User: The target is Peptidase M15A C-terminal domain-containing protein.

Target sequence: MNYTLMRFFEYLLYSNVHFSVTSARRTPEQNKAAGGVPNSQHLVGEAVDIKPYGSTSFSKLLEAIHFFSDNVSPFDQLIIYPTFIHVSFCSRNRRQVIDKRK

Starting minibinder: DDAIDFDIYVGIINFFNAVKNGGKGLEAARRFSIEIATEPSRARLERLFARLMAAYRAGDLEAILAVIRENAPRQYEEYRRILEQ

The two are predicted to dock like this:
């Protein structure tokens, strides 16, 4: 569906960055249960939640996301939570960063 | 890509991440992929993971790649390269 998301995941896999996709496309019921906003990009398949694991640090995953955005295709929104990361891609290309770790 | 359901593609991604991590967390990858999927995709994901996990346990890389070709044909060559890495 979202070609840029596919390229993003392939980039991370090829770069040996270990991550898990813990949320992807959501139904309205799933979105409400997750506390998502009514116009969440998860509802339209533009966003994913990922977390690092194995040998990949949180900062290494963030570094790879920023590298992909700067050199391949910009993200639209990046929200950094204490234990996971929300990242989205669409033609808007806002490069918006929201840090919610506090 | 019309050729792949987003939920199926996410399952493939989570599988490869677990495999690249030495197979650690493979059952968790299966569980997360099915739990986060929409209802129509869940049965297909269960079958997908049954095939992938059996192939992985047997060390049968060609069987893994056959599943990828069936479900993500446009990404097959990239996944072949990743497995050979």
């Amino acid at each position: 569906m979202n070609y840029t998301l596919m390229r993003f995941f392939e980039y991370l896999l090829y770069s040996n960055v270990h991550f898990s996709v813990t949320s992807a496309r959501r139904t309205p019921e799933q979105n409400k249960a997750a506390g998502g906003v009514p116009n969440s990009q998860h509802l339209v398949g533009e966003a994913v939640d990922i977390k690092p694991y194995g040998s990949t640090s949180f900062s290494k995953l963030l570094e790879a996301i920023h590298f992909f955005s700067d050199n391949v295709s910009p993200f639209d929104q990046l929200i950094i939570y204490p234990t996971f990361i929300h990242v989205s891609f669409c033609s808007r290309n806002r490069r918006q960063v929201i840090d919610k770790r506090k | 890509d019309d050729a792949i359901d987003f939920d199926i593609y996410v399952g493939i991604i989570n599988f490869f991440n677990a495999v690249k991590n030495g197979g650690k967390g493979l059952e968790a990858a299966r569980r997360f992929s099915i739990e986060i999927a929409t209802e129509p995709s869940r049965a297909r994901l269960e079958r997908l993971f049954a095939r992938l996990m059996a192939a992985y346990r047997a060390g049968d890389l060609e069987a893994i790649l056959a599943v990828i070709r069936e479900n993500a044909p446009r990404q097959y060559e990239e996944y072949r390269r990743i497995l050979e890495q």

Expert: All structures and binding effects here are computed estimates, and only experiments could confirm them.

User: What does the replacement I36V do to the binder?

Expert: I36V is predicted to be damaging, so the starting design remains the current lead. I36, in the binder's second helix, rests against the target's strand residues V21, T22 and S23. Valine is also branched and hydrophobic but has one carbon fewer, so it may not reach that surface as well. The mutant cannot be placed reliably on the target, which leaves its contacts unknown.

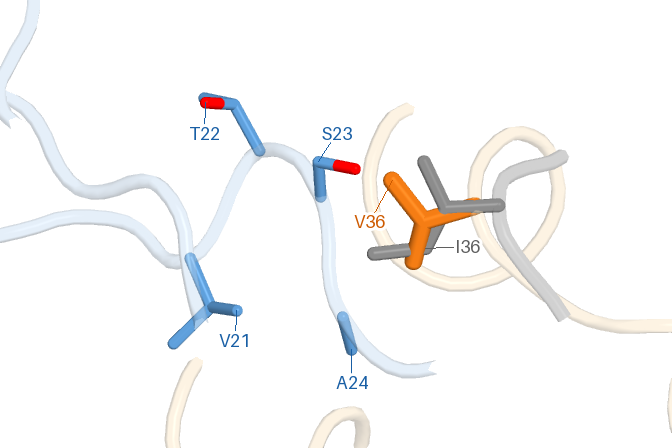
I36V near target V21, T22, S23 and A24, with the old side chain gray, the new one orange and target residues blue. Each close-up shows one of several predicted models, with close polar atoms joined by dashes; a bond that most other predictions lack is treated as absent in the text.

User: What about V10Y together with K20V?

Expert: The calculation disfavors the pair, and neither is kept. Both sit in the binder's first helix, where V10 contacts target V21 and K20 lies against target L13. Tyrosine might crowd the first site, and valine might be too short for the second. With no dependable model of this complex and two replacements at once, neither can be singled out.

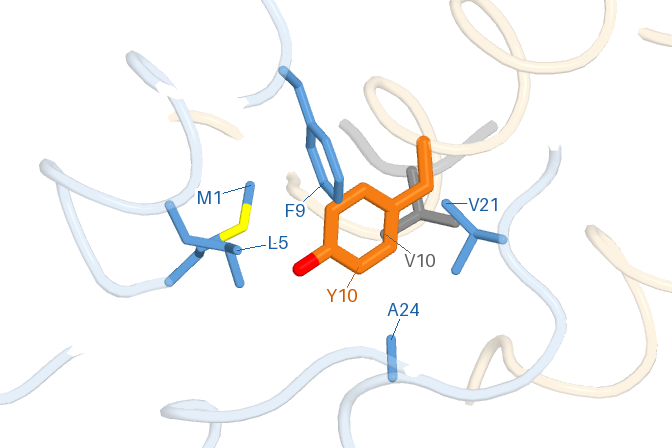
V10Y among target M1, L5, F9, V21 and A24.

User: How does I36K fare?

Expert: I36K is expected to hurt and is set aside. Its binding arrangement is uncertain, but lysine would put a flexible, charged side chain where isoleucine covers target V21, T22 and S23. Taken with I36V, this suggests that both size and hydrophobic character matter here.

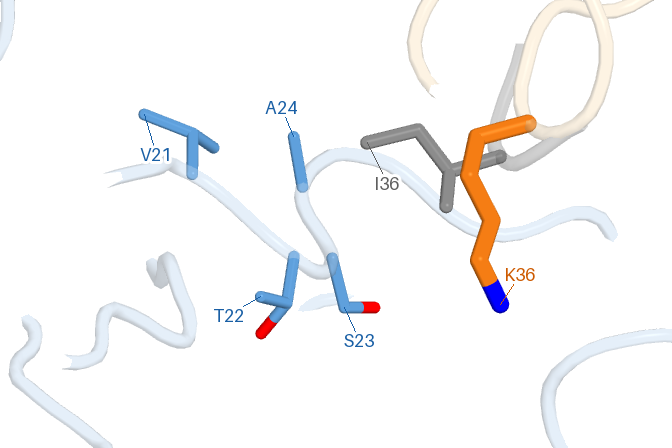
I36K beside target V21, T22, S23 and A24.

User: And I13F?

Expert: I13F is strongly disfavored by the calculation, so isoleucine stays. From the first helix, binder I13 nestles against target F9 and F19. Another aromatic ring might seem a natural partner for them, but phenylalanine is larger and flatter and may not fit the space. That remains an inference, since the mutant has no trustworthy placement.

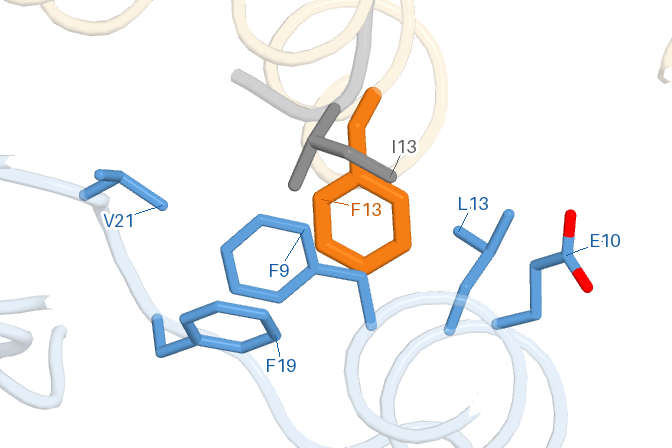
I13F with target F9, E10, L13, F19 and V21.

User: What happens with K24A?

Expert: K24A is predicted to be tolerated, with no clear gain, so the current lead stands. This binder loop lysine only grazes target Y53, and alanine forms a backbone hydrogen bond to that residue. Elsewhere, binder I36 gains a backbone hydrogen bond to target Q30, while binder Q75 loses contact with target E10. The long lysine side chain appears dispensable.

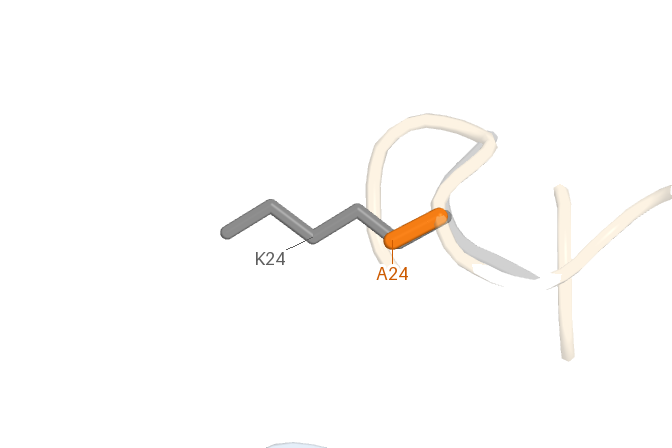
K24A, with no target residue close enough to be drawn.

User: What is the effect of K20H?

Expert: The calculation rates K20H about level with the current lead, and it is not adopted. Histidine lies against target L13 as lysine does, so its ring can apparently stand in for lysine's carbon chain. Binder Q75 adds contact with target M6 and a hydrogen bond to target E10, which binder Y79 also meets, but these additions bring no evident advantage.

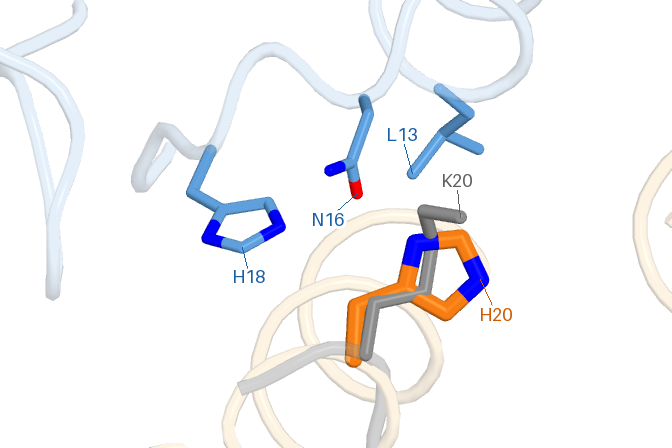
K20H near target L13, N16 and H18.

User: How about E78W?

Expert: E78W is expected neither to help nor to hurt, so it is left out. E78, in the binder's fifth helix, only brushes target E10 and Y14, whereas tryptophan settles against target E10 and L13. Meanwhile binder Y79 loses target L13, and binder Q75 shifts from target E10 to M6. The large ring may simply trade one contact for another.

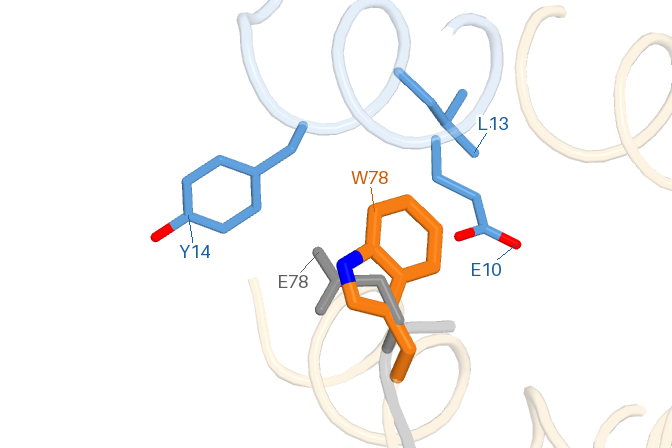
E78W alongside target E10, L13 and Y14.

User: And E78H at the same position?

Expert: E78H is predicted to be tolerated, again without displacing the current lead. Histidine makes fuller contact with target E10 than glutamate does, and binder Q75 picks up target M6. Both replacements here remove a negative charge near an acidic target residue without benefit, which suggests that any repulsion is minor.

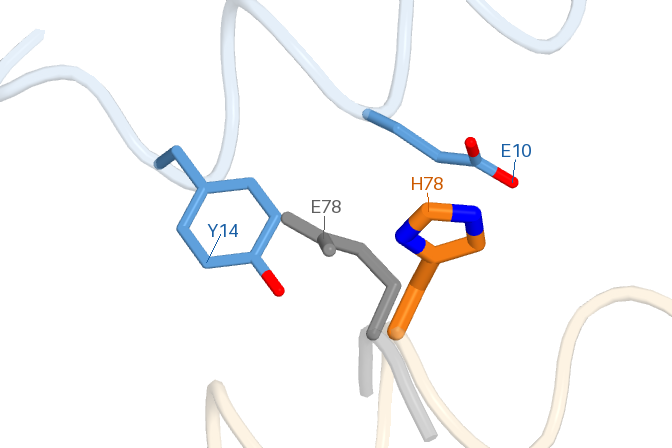
E78H next to target E10 and Y14.

User: What does A37S do?

Expert: A37S is neutral in the calculation, and alanine stays. This binder loop residue hydrogen bonds to target Q30 through its backbone, and serine preserves that bond, probably because it does not depend on the side chain. Binder Q75 loses contact with target E10 at no apparent cost.

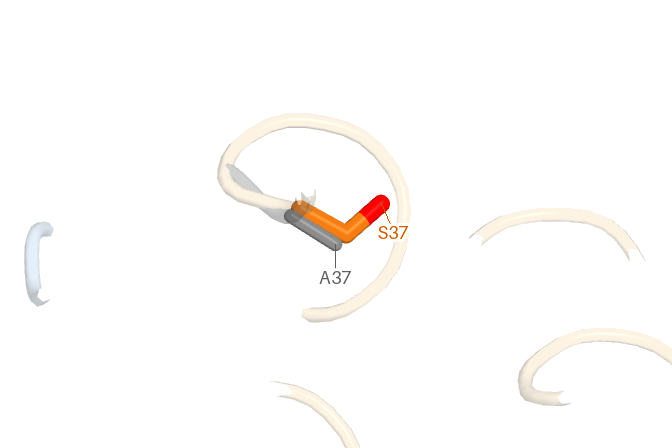
A37S, with no target residue near enough to show.

User: What about D1V?

Expert: D1V is expected to make little difference and is not carried forward. The aspartate at the binder's N terminus has only marginal contact with target M1, and valine finds no consistent partner. Binder Y9 gains some contact with target E10, but the terminal side chain itself seems to contribute little.

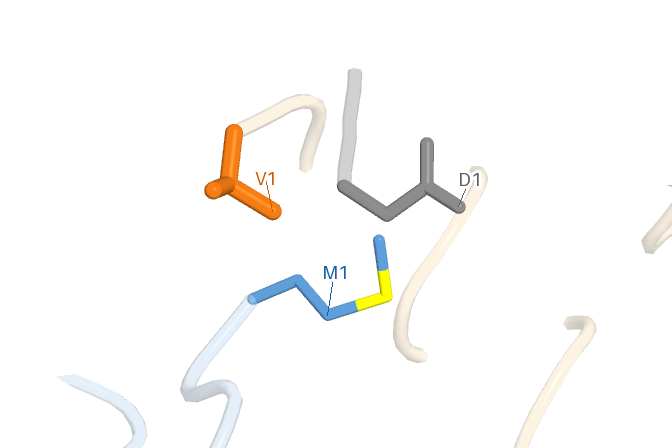
D1V near target M1, with the old binder laid onto the new pose.

User: How does F32R compare?

Expert: F32R is predicted to be highly advantageous, and this mutant becomes the current lead. In the binder's second helix, F32 scarcely reaches target K51, whereas arginine lies against T22 on the target's strand. Farther away, binder Y79 gains contact with target E10, and binder Q85 with target Y14. A long, flexible side chain with a polar tip may suit this polar surface better than a phenyl ring. Still, target K51 is also positive, and the contacts do not fully explain so large a gain.

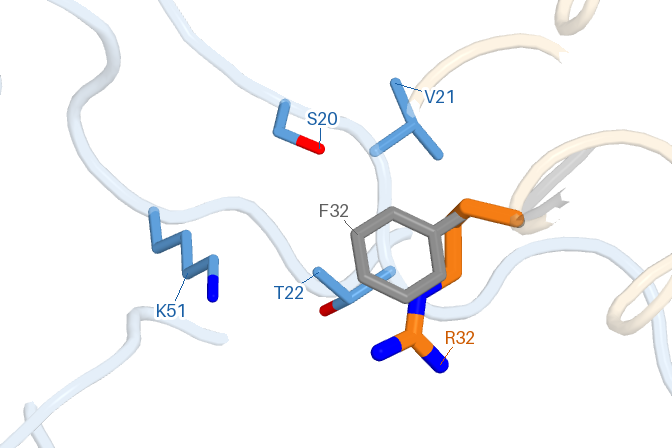
F32R with target S20, V21, T22 and K51.

User: With R32 in place, what does I82V do?

Expert: The calculation disfavors I82V, so it is dropped. I82, in the binder's fifth helix, spans target L13 and Y14, while valine retains only Y14. The hydrogen bonds from binder K20 to target N16 and from binder Q85 to the target's Y14 backbone also disappear, as does binder Y79's contact with target E10. Although binder N17 gains contact with target Y53, the shorter side chain seems to loosen this side of the interface.

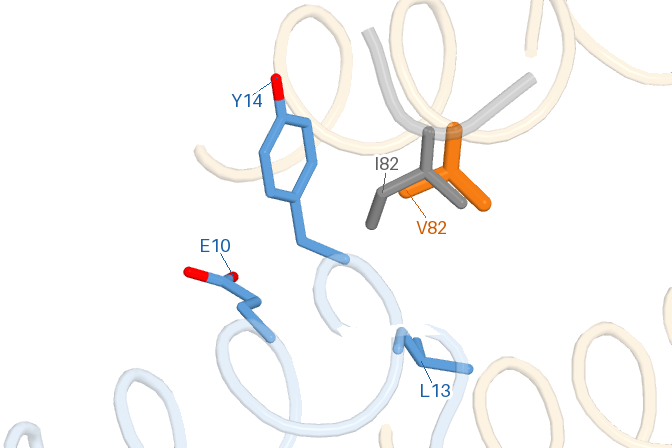
I82V beside target E10, L13 and Y14.

User: What is the prediction for I36D?

Expert: I36D is expected to hurt badly, and the current lead is unchanged. Aspartate makes a backbone hydrogen bond to target Q30 but gives up isoleucine's contacts with target V21, T22 and S23. Binder N14 also loses its packing against target V21, though binder Q75 gains a hydrogen bond to target E10. A short, charged side chain probably covers the strand poorly and is costly to shield from water.

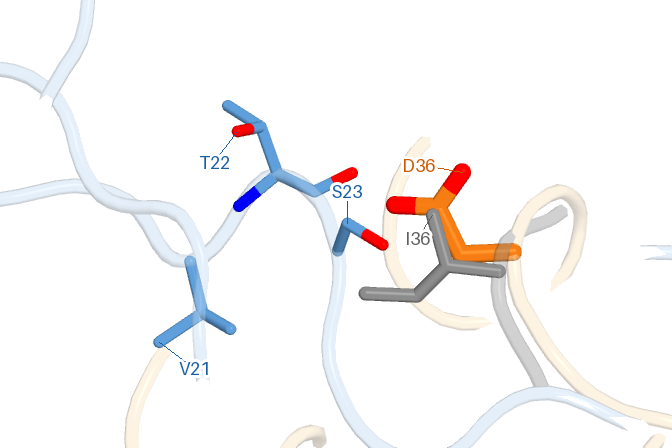
I36D near target V21, T22 and S23.

User: And Q85I?

Expert: Q85I is predicted to be damaging, so glutamine is retained. At the binder's C terminus, Q85 both leans on target Y14 and hydrogen bonds to its backbone. Isoleucine keeps the contact, but its side chain cannot make that bond, a plausible reason for the decline. Binder R81 gains contact with target Y14, while binder Y79 loses target E10.

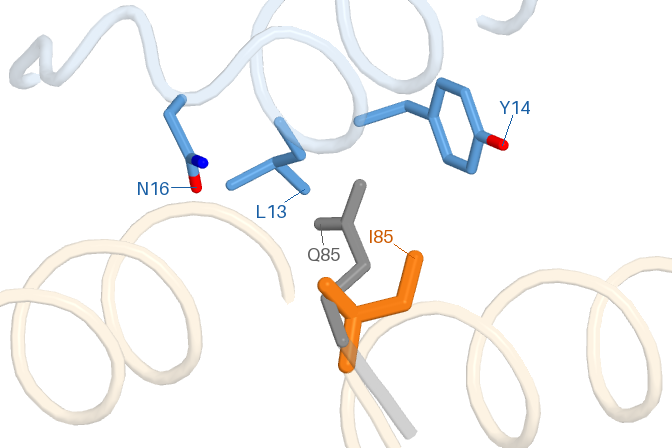
Q85I with target L13, Y14 and N16.

User: What about Q85V?

Expert: Q85V is also disfavored and is not kept. Valine loses both the hydrogen bond and any lasting contact with target Y14. Binder F6 and Y79 lose target V48 and E10 respectively, although binder I36 gains a backbone hydrogen bond to target Q30. Both mutants suggest that glutamine's reach and polar amide matter here.

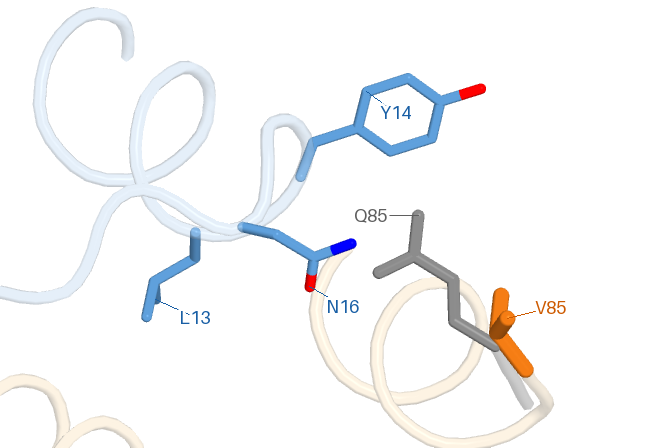
Q85V alongside target L13, Y14 and N16.

User: How do I13L and E35N fare together?

Expert: Together they are expected to hurt, so neither goes forward. Leucine still meets target F9 and F19, and position 35, in the binder's second helix, has no stable target contact before or after. However, binder Y9 loses contact with target F9, and binder A37 loses its backbone hydrogen bond to target Q30. Leucine's different branching might shift the fit, but this mutant cannot separate the two replacements.

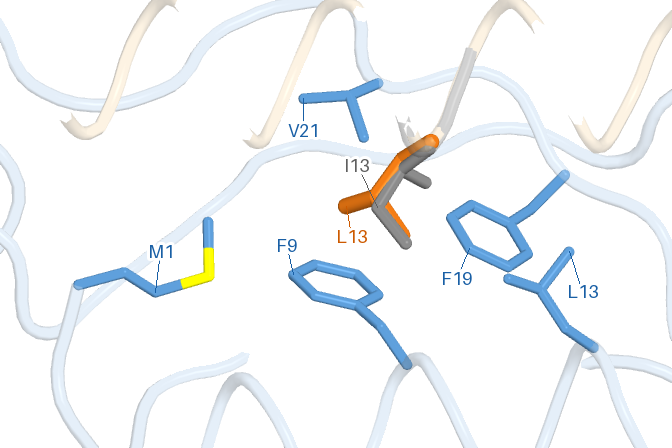
I13L among target M1, F9, L13, F19 and V21.

User: What does T38P do?

Expert: The calculation strongly favors T38P, which joins F32R in the current lead. In the loop after the binder's second helix, threonine contacts target T27, while proline meets both R25 and T27 of the target's loop. Binder V10 gains target A24, and binder I36 adds a backbone hydrogen bond to target Q30. In exchange, binder F6 loses target G45 and V48, and binder Y9 loses target M1. Proline restricts the backbone, so it may hold the loop in a suitable shape while offering its ring as a contact surface.

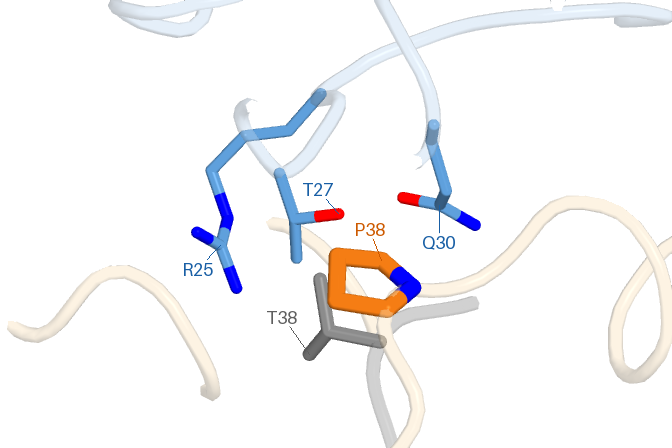
T38P beside target R25, T27 and Q30.

User: And E35S on that background?

Expert: E35S is predicted to be tolerated, leaving the current lead as it is. Glutamate only skims target Q30, and serine has no regular partner, so little appears to be at stake. This hints that I13L accounts for the cost of the I13L and E35N pair, though serine is not asparagine and the background differs.

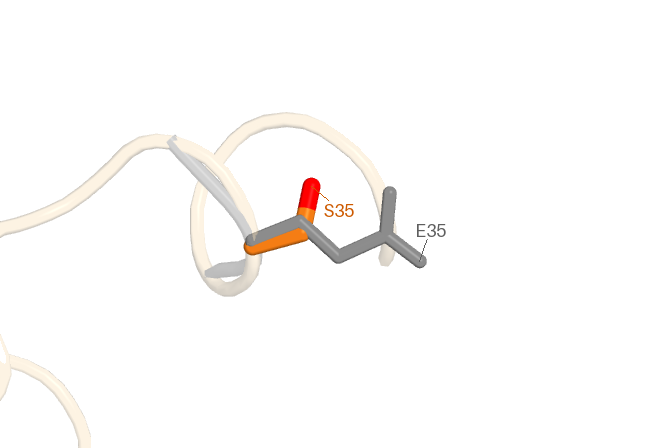
E35S, with no target residue within drawing range.

User: What happens with F16T plus Y79F?

Expert: This pair is predicted to be advantageous, and both enter the current lead. In the binder's first helix, threonine preserves phenylalanine's contact with target L13. In the fifth, Y79 rests against target E10 and L13, whereas F79 hardly reaches them. New contacts link binder D2 to target M1, binder Y9 to target E10 and binder N17 to target L13. Less bulk may let the first helix settle more closely, but neither replacement can be credited alone.

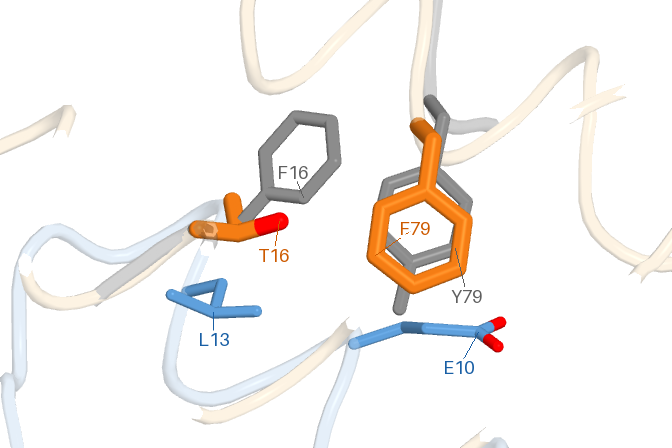
Y79F and F16T near target E10 and L13.

User: Which design comes out best overall?

Expert: It is the mutant carrying F16T, F32R, T38P and Y79F, which the calculation favors over the start by a wide margin and models with a confident interface.

Its sequence: DDAIDFDIYVGIINFTNAVKNGGKGLEAARRRSIEIAPEPSRARLERLFARLMAAYRAGDLEAILAVIRENAPRQYEEFRRILEQ

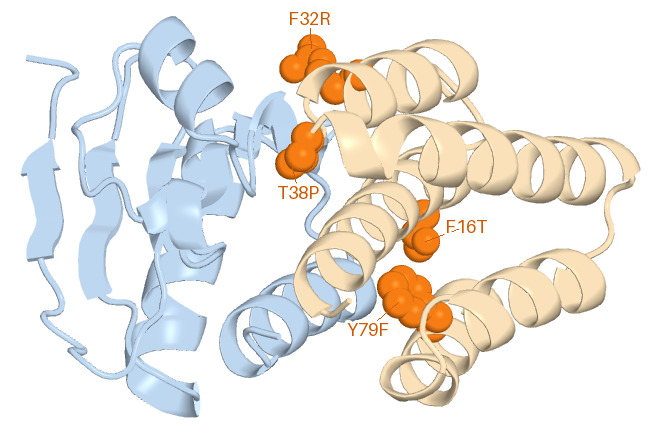
The whole final complex, with the target pale blue, the binder pale orange and side chains that differ from the start as orange spheres.

User: What does this target want from a binder?

Expert: The predictions favor closely fitted aliphatic side chains at the main contacts: binder I13 against target F9 and F19, binder I36 across target V21, T22 and S23, and binder I82 against target L13 and Y14. Binder V10 adds a compact contact with target V21 and A24.

Polar groups surround these in the model. Binder Y9, N14, N17 and Q85 hydrogen bond to the target backbone at M6, V21, F19 and Y14 respectively, though only Q85 is probed by replacement. The largest predicted gains come from arginine at binder position 32, beside target T22, and proline at 38, against target R25 and T27. Binder T16 and F79 are favored as a pair.

The predictions argue against phenylalanine at binder position 13, valine at 36 or 82, either charge at 36, branched hydrophobic residues at 85, and the pairs V10Y with K20V and I13L with E35N. The single replacements at binder positions 1, 20, 24, 35, 37 and 78 are expected to change little, even where they add contacts.